A lysine is the residue to notice at this site: a long, positively charged side chain on a helical surface otherwise rich in leucine, isoleucine and valine. A binder has to satisfy both the grease and the charge. The target is the flagellar protein FliT from Piscirickettsiaceae, and the binder is a nanobody, which reaches it mainly through three loops, CDR1 to CDR3.

Target: MSNKAVKTYMSSIAKDQLILLSHSKNMLLLAQQHKFAELEVLQKQWQPLLEKMLNRYGEQLNIVRAVLLEDAQQMERVLLASQAELGQHFLQSVKANKSVRKYVEP

Starting binder: QVQLVESGGGLVQAGDSLRLSCAASGRTFDNYFMGWFRQALGKEREFVAVIYLYIPISYYTDSVKGRFTISRDNAKNTVYLQMNSLKPEDTAVYYCARLKNYFNSEEFTVSQFDYWGQGTQVTVSS

Co-folded model of the target and the binder:
């Protein structure tokens, strides 16, 4: 393998690593901003992008793996917190509906 | 709000080395990527280099690969551009910038950066 080929390959992987890092950070930002429609678009693009990069580079992506994992874990925590808030709001609505049913039904 | 201040420009001869600094102040969530652009007289601003700040992954335009190195000192919140083997073609005003909206782009363009320094002149004489 020539020095030219190795150098060209490393340059391509660096650009692709930066693309992965940027996509991951953008998904986390959208989750934190509660912009879930936009987040869904990025999440659909994420899996094909990640699979493409894993197929192309394999273990050479290990240098970015920890950062991508941390972003995913933080995004999960944000989304779970958002679901808990929505769940509480829904329960309050169900309680109000049950109160109305009590007066209308038996 | 982010402020970026470049320094280290000057007049040098072809073959010389020069180190530019970009001191950043202020804090935002999106301070993960920093880059350098340059603008020669009569030309558009062009991409030079970009770095991810927490693991030193960097990418360079072809004309500077192997000669320029972008780096960061996290303790000083400063990004550097080490420029070796300078050529007259490298003569330009050099700007550091923060990536605002890099997303699935295959190119780094001016529109993807949202905070810019005032620039520092680098002049390379033959």
């Amino acid at each position: 393998m020539s020095n030219k080929a190795v150098k060209t390959y490393m340059s391509s992987i660096a650009k692709d690593q930066l693309i992965l890092l940027s996509h991951s950070k953008n998904m986390l930002l959208l989750a934190q901003q509660h912009k879930f429609a936009e987040l869904e678009v990025l999440q659909k693009q994420w899996q094909p992008l990640l699979e493409k990069m894993l197929n192309r580079y394999g273990e050479q992506l290990n240098i970015v793996r920890a950062v991508l994992l941390e972003d995913a874990q933080q995004m999960e925590r944000v989304l779970l917190a958002s679901q808990a808030e929505l769940g509480q709001h829904f329960l309050q609505s169900v309680k109000a509906n049950k109160s109305v049913r009590k007066y209308v039904e038996p | 709000q982010v402020q970026l201040v470049e320094s280290g420009g000057g007049l040098v001869q072809a073959g010389d080395s020069l180190r530019l600094s970009c001191a950043a102040s202020g804090r935002t969530f999106d301070n993960y990527f920093m880059g350098w652009f340059r603008q020669a007289l009569g030309k558009e601003r062009e991409f030079v280099a970009v770095i991810y700040l927490y693991i030193p992954i960097s990418y360079y335009t072809d004309s500077v690969k192997g000669r320029f190195t972008i780096s960061r000192d996290n303790a000083k919140n400063t990004v550097y551009l080490q420029m070796n083997s300078l050529k007259p073609e490298d003569t330009a005003v050099y700007y550091c910038a923060r990536l605002k909206n890099y997303f699935n782009s295959e190119e780094f363009t001016v529109s993807q950066f949202d905070y810019w320094g005032q620039g520092t002149q680098v002049t390379v004489s033959s």

Residues are numbered sequentially along each chain. That lysine is the target's Lys25. In the starting model, the binder's Tyr32 and Tyr52 lie against it, while Phe33, Ile55 and Ile57 cover the greasy patches nearby. Structures and outcomes alike are computed, not measured: every verdict on binding below reflects how a structure prediction model rated the interface.

## Round 1: CDR1 and CDR3

As long as Tyr32 to Ser and Phe108 to Leu are included, the binder is predicted to track the running best closely, so the starting design stays in place. On the binder, Tyr32 had rested on the target's Lys25 and Phe108 on its Leu18. Neither Ser32 nor Leu108 keeps a steady contact. Perhaps the rest of the interface compensates, but the contacts don't show how.

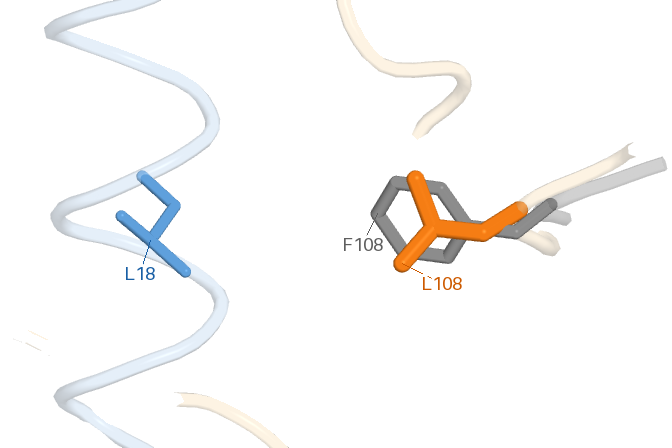
The binder's Phe108 to Leu mutation, old side chain in gray and new one in orange, beside the target's Leu18 in blue. Each close-up shows one of several predicted models, with close polar atoms joined by dashes; the text goes by what most predictions agree on, which may be fewer bonds.

## Round 2: two neighbors in CDR2

Ile57 to Tyr and Ser58 to Phe render the binder far less potent at binding the target, by prediction, and neither is kept. Ile57 had nestled among the target's Ala14, Gln17, Leu18 and Ile63, with Ser58 just grazing Ala14 and Leu18. The model can't place the variant with confidence. Two bulky rings may simply be too large for this spot.

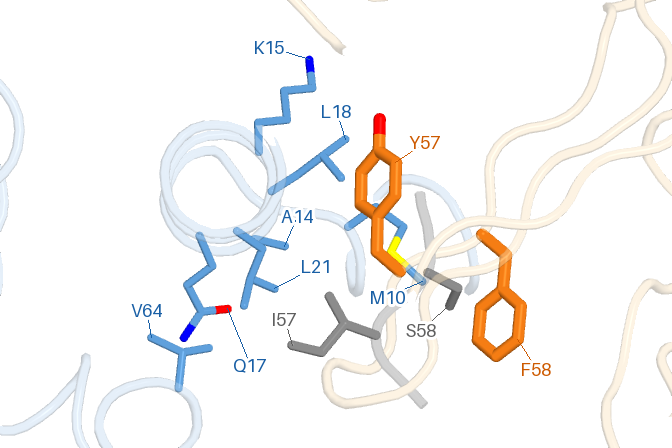
Ile57 to Tyr and Ser58 to Phe on the binder, near the target's Ala14, Gln17, Leu18 and Val64.

## Round 3: two changes in CDR1

Carrying Tyr32 to Phe and Met34 to Thr, the binder is predicted to attach to the target more firmly, and this pair becomes the running best. Phe32 still covers the target's Lys25, as Tyr32 did, but without the polar hydroxyl. Residue 34 has no steady target contact before or after. The contacts therefore don't explain the gain, nor say which mutation earns it.

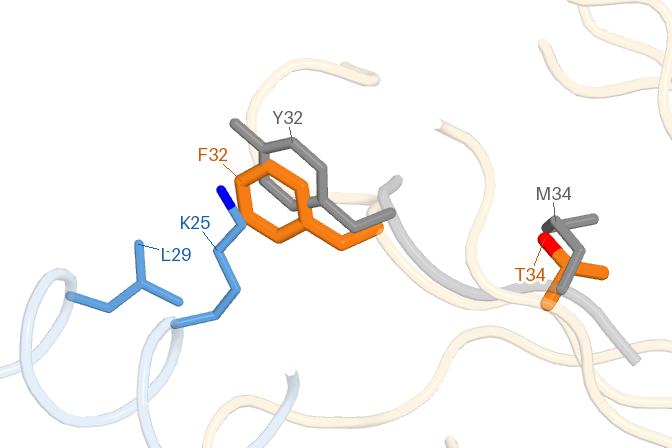
Tyr32 to Phe and Met34 to Thr on the binder, with the target's Lys25 and Leu29.

## Round 4: all but one in the first two loops

Where Phe32 to Tyr, Phe33 to Leu, Ile57 to Leu and Val110 to Ala are made, this binder's predicted affinity slips a long way, and the running best stands. Tyr32 holds Lys25 and adds the target's Ser22; Leu57 keeps all of Ile57's contacts; residue 110 touches nothing steadily. The visible losses are elsewhere. Phe33 had covered Leu18, Leu21 and Ser22, while Leu33 only brushes Leu18, and the binder's Tyr52 leaves Lys25 for Leu18. A likely factor is that leucine lacks phenylalanine's broad ring.

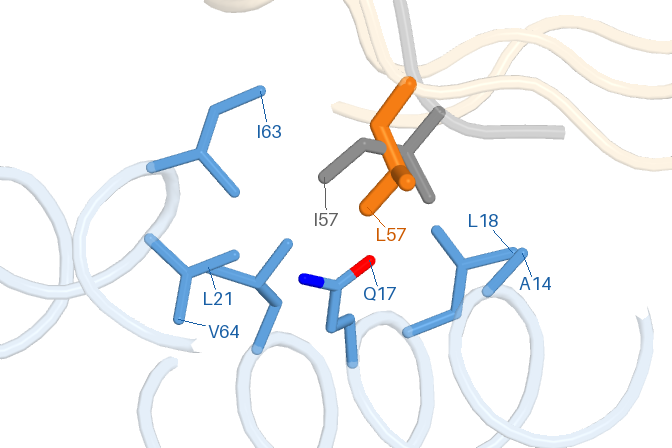
Ile57 to Leu on the binder, among the target's Ala14, Gln17, Leu18, Ile63 and Val64.

## Round 5: swapping character at 32 and 33

As long as Phe32 to Leu and Phe33 to Tyr are included, the binder is expected to underperform the running best by a wide margin, so both are dropped. Leu32 stays on the target's Lys25. The side chain of Tyr33 gains a hydrogen bond to the backbone of Leu18 but gives up Leu21 and Ser22, and Tyr52 again loses Lys25. New contacts from Ile57, Tyr102 and Phe103 don't make up for it. The added hydroxyl may suit this greasy spot poorly.

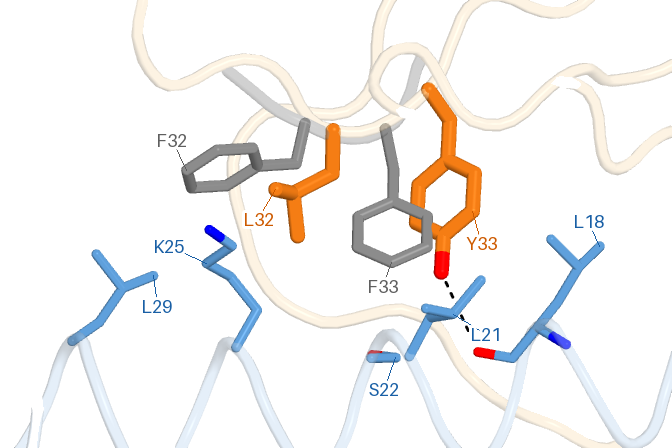
Phe33 to Tyr and Phe32 to Leu on the binder, facing the target's Leu18, Leu21, Ser22 and Lys25.

## Round 6: four positions across three loops

Phe32 to Ile, Tyr52 to Leu, Tyr102 to Phe and Phe103 to Val render the binder far less potent at binding the target in the model's estimate, and the running best is unchanged. Phe32 and Tyr52 had both covered Lys25, with Tyr52 also on the target's Leu21; residues 102 and 103 only skimmed Asn26. No reliable placement emerges for the variant. Losing two aromatic rings beside a positive charge, which they tend to attract, is a plausible cause.

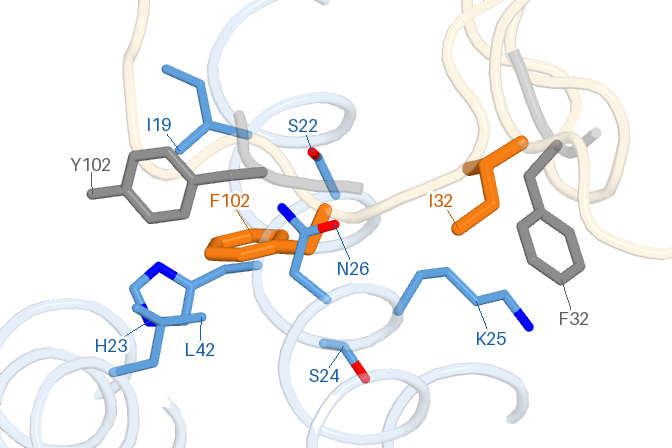
Tyr102 to Phe and Phe32 to Ile, with the variant laid onto the earlier design's pose, near the target's Ser22, Lys25, Asn26 and Leu42.

## Round 7: more polarity, and a tryptophan

Carrying Phe32 to Gln, Ile57 to Thr, Tyr59 to Trp and Lys100 to Gln, the binder is predicted to attach to the target much less firmly, and none is carried forward. Ile57 had covered Ala14, Gln17 and Leu18, and Tyr59 had rested on the target's Lys15; Lys100 was marginal. The predicted pose can't be trusted. Polar Thr57 probably suits Ile57's greasy surroundings badly, though the four mutations can't be separated.

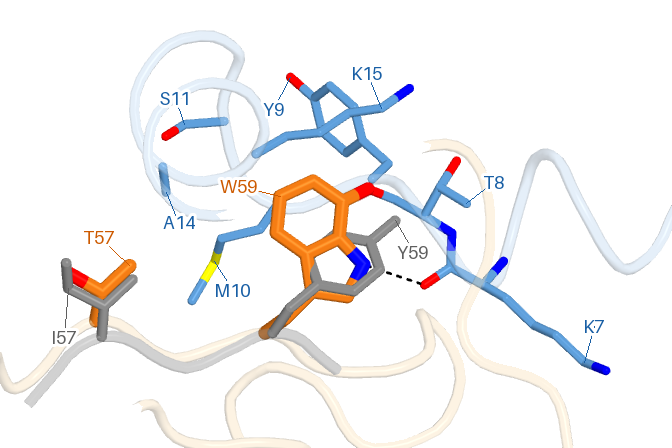
Tyr59 to Trp and Ile57 to Thr on the binder, near the target's Met10, Ser11, Ala14 and Lys15.

## Round 8: Tyr52 and Phe108

Where Tyr52 to Met and Phe108 to Tyr are made, this binder's affinity is predicted to slip sharply, and the running best remains. Tyr52 had spanned the target's Leu21 and Lys25, while Phe108 sat on Leu18. The variant has no dependable pose. Methionine can cover leucine, but it offers lysine no aromatic face, which may matter here.

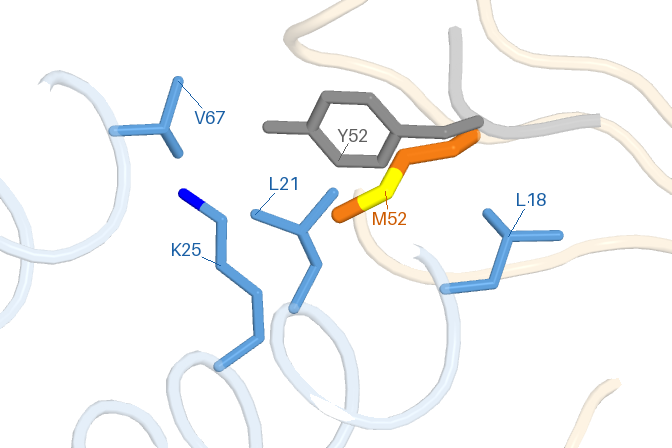
Tyr52 to Met on the binder, with the target's Leu18, Leu21, Lys25 and Val67.

## Round 9: small additions

As long as Ser58 to Thr and Phe103 to Tyr are included, the binder is expected to fall far short of the running best, so they are set aside. Thr58 still only grazes the target's Ala14. Tyr103 now packs against His23, where Phe103 had merely skimmed Asn26, and Tyr102 picks up Lys15. On paper that is a gain in contacts, so they don't explain the drop.

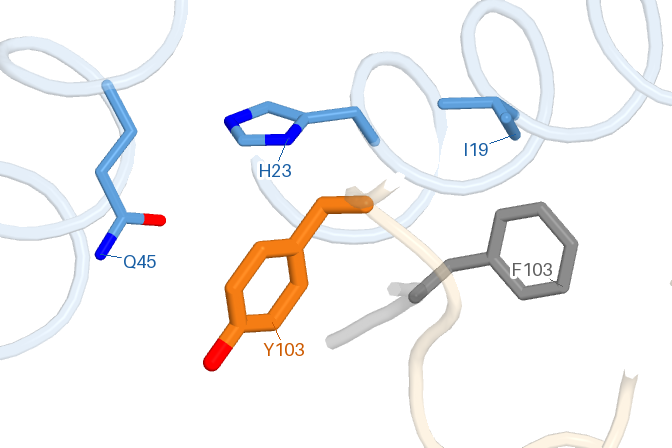
Phe103 to Tyr, with the old binder laid onto the new pose, near the target's Ile19, His23 and Gln45.

## Round 10: a bigger ring and a charge

Phe33 to Trp and Tyr102 to Arg render the binder far less potent at binding the target, according to the model, and the running best holds. Phe33 had fitted against Leu18, Leu21 and Ser22; Tyr102 just reached the target's Asn26. The prediction offers no firm pose. Tryptophan may be too large for Phe33's place, but arginine's part can't be ruled out.

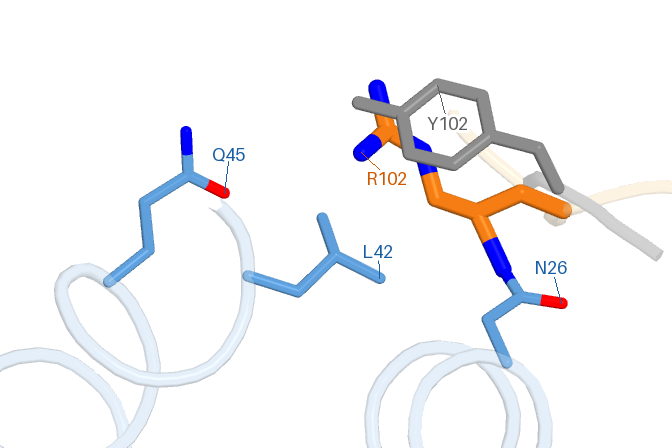
Tyr102 to Arg on the binder, with the target's Asn26, Leu42 and Gln45.

## Round 11: four scattered changes

Carrying Asp30 to Trp, Phe33 to Ile, Ile57 to Leu and Phe103 to Gln, the binder is predicted to attach to the target far less firmly, and the running best stays. Phe33 and Ile57 had been well packed, on Leu18 among others, whereas Asp30 and Phe103 only grazed the target's Leu29 and Asn26. Again the pose is uncertain. Losing the ring at 33 is one likely contributor.

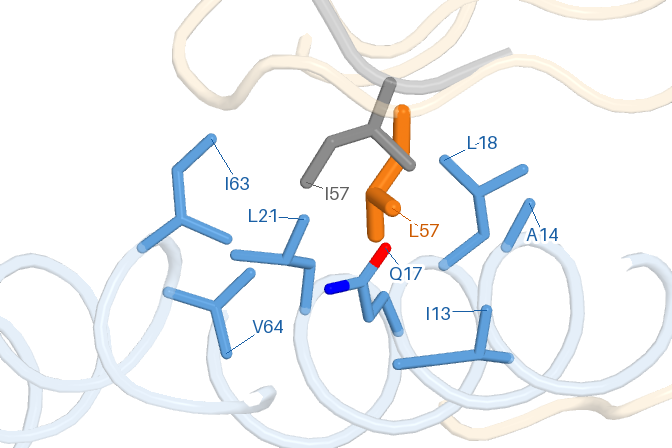
Ile57 to Leu, with the variant laid onto the earlier design's pose, among the target's Ala14, Gln17, Leu18, Ile63 and Val64.

## Round 12: both ends of CDR2

Where Ile55 to Asn and Tyr59 to Trp are made, this binder's predicted affinity climbs, and the pair joins the running best. The whole pose shifts. Asn55 trades the target's Ile63 and Val64 for Val67. Trp59 moves from Lys15 to Ala14, Gln17, Leu18 and Leu21, adding a hydrogen bond to Gln17, and Phe32 gains Ser22, Asn26 and Leu29. Tyr52 loses Lys25. Trp59's large ring covering more grease probably helps, though the pair was not split.

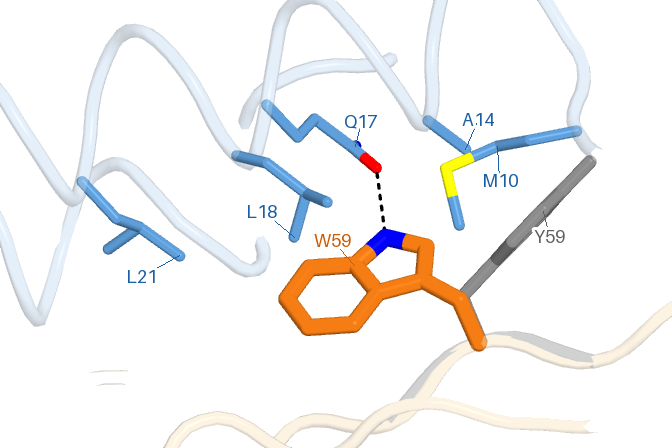
Tyr59 to Trp, with the old binder laid onto the new pose, near the target's Ala14, Gln17, Leu18 and Leu21.

## Round 13: Tyr52 and Asn101

As long as Tyr52 to Ala and Asn101 to Leu are included, the binder is predicted to underperform the running best badly, and neither is kept. Tyr52 had covered the target's Leu21, and the backbone of Asn101 had hydrogen-bonded to Ser22 and Asn26. The model finds no convincing pose. Alanine is probably too small to replace tyrosine's cover.

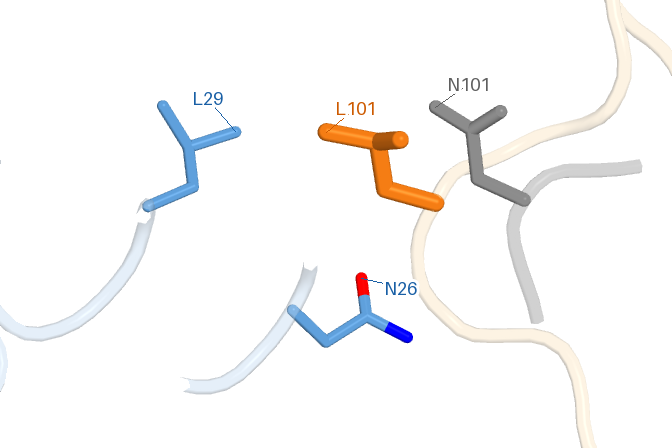
Asn101 to Leu on the binder, beside the target's Asn26 and Leu29.

## Round 14: Trp59 back to Tyr, with company

Phe29 to Ser, Asn31 to Thr, Tyr54 to Lys and Trp59 to Tyr render the binder much less potent at binding the target, the model predicts, so the running best is untouched. The pose shifts again: Tyr59 returns to the target's Lys15, Tyr52 regains Lys25, and Phe32 loses Ser22, Asn26 and Leu29. Tyr54 had rested on Lys25, but Lys54 finds no steady contact, plausibly because like charges repel. Residues 29 and 31 touch nothing steadily in either design.

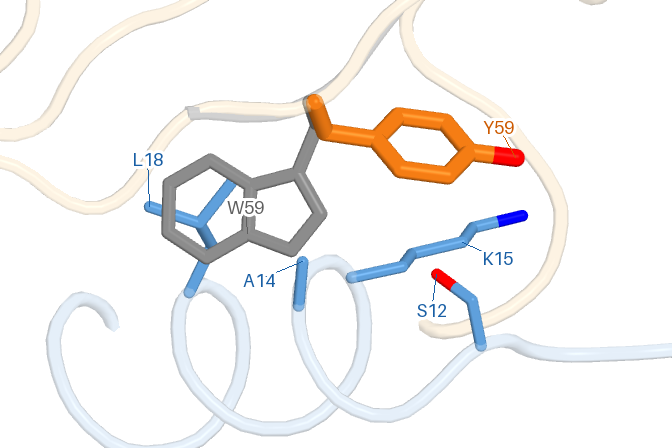
Trp59 to Tyr, with the old binder laid onto the new pose, near the target's Ala14, Lys15 and Leu18.

## Round 15: two lysines and two smaller side chains

Carrying Tyr52 to Pro, Tyr54 to Lys, Tyr102 to Lys and Phe108 to Val, the binder is expected to attach to the target far less firmly, and all four are discarded. They replace contacts with the target's Leu21, Lys25 and Asn26, plus Phe108's cover over Met10, Lys15 and Leu18. No pose can be relied on. Two added positive charges near the target's lysines are a plausible problem.

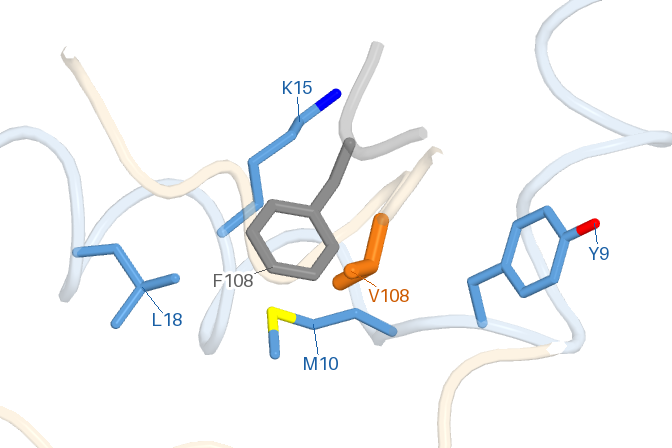
Phe108 to Val, with the variant laid onto the earlier design's pose, near the target's Met10, Lys15 and Leu18.

## Round 16: CDR2 and the tip of CDR3

Where Asn55 to Leu, Trp59 to Tyr, Tyr102 to His and Phe103 to Leu are made, this binder's affinity is predicted to climb, and all four enter the running best. The pose shifts once more. Leu55 covers the target's Ile63 and Val64, Tyr59 rests on Lys15, and Tyr52 is back on Lys25. His102 packs against Ser22, His23 and Leu42 and hydrogen-bonds to Asn26. Leu103 keeps Leu18 and Ile19, while its backbone hydrogen-bonds to Ser22. Greasy Leu55 meeting greasy partners likely helps, but no single mutation can claim the gain.

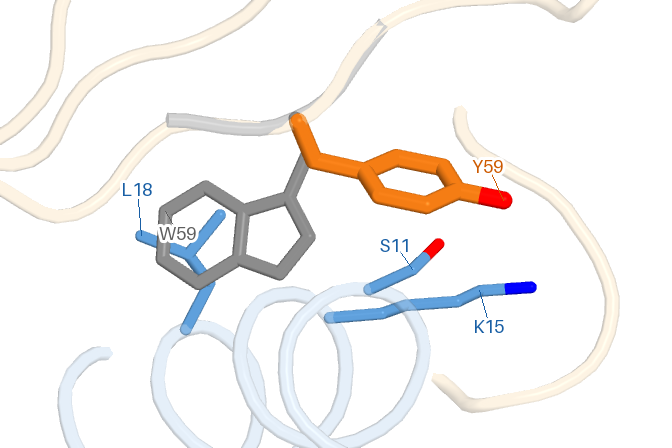
Trp59 to Tyr, with the old binder laid onto the new pose, near the target's Ser11, Lys15 and Leu18.

## What this target wants

The last running best is the overall best, predicted to bind far better than the start. It differs at five positions: Phe32, Thr34, Leu55, His102 and Leu103.

Final binder: QVQLVESGGGLVQAGDSLRLSCAASGRTFDNFFTGWFRQALGKEREFVAVIYLYLPISYYTDSVKGRFTISRDNAKNTVYLQMNSLKPEDTAVYYCARLKNHLNSEEFTVSQFDYWGQGTQVTVSS

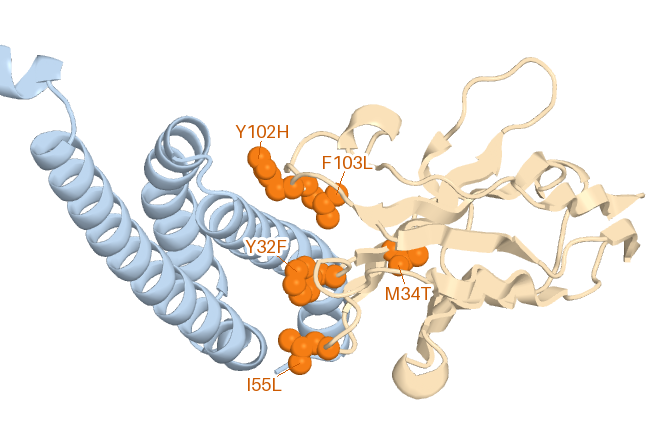
The whole final complex, target in pale blue and binder in pale orange, with the side chains that differ from the start shown as orange spheres.

Every round combined mutations, so these lessons describe what the predictions favor, not proven rules. They favor an aromatic pair in the binder: Phe33 over the target's Leu18, Leu21 and Ser22, and Tyr52 over Leu21 and Lys25. Every replacement tried at either position came with a large predicted loss. Position 32 looks best as Phe, although Ser was tolerated early on.

In CDR2, Ile57 suits the patch around Ala14, Gln17 and Leu18; Leu keeps those contacts but appeared only in losing sets. Position 55 favors a greasy side chain against Ile63 and Val64, though Asn served in a shifted pose. Position 59 accepts Tyr on Lys15 or Trp on the leucines, depending on the pose.

In CDR3, His102 and Leu103 work together in the best design, and Phe108 is a sensible default, with Leu tolerated once. What to avoid, on this evidence, is added positive charge at 54 or 102, polar side chains at 57, and the loss of the ring at 33 or 52.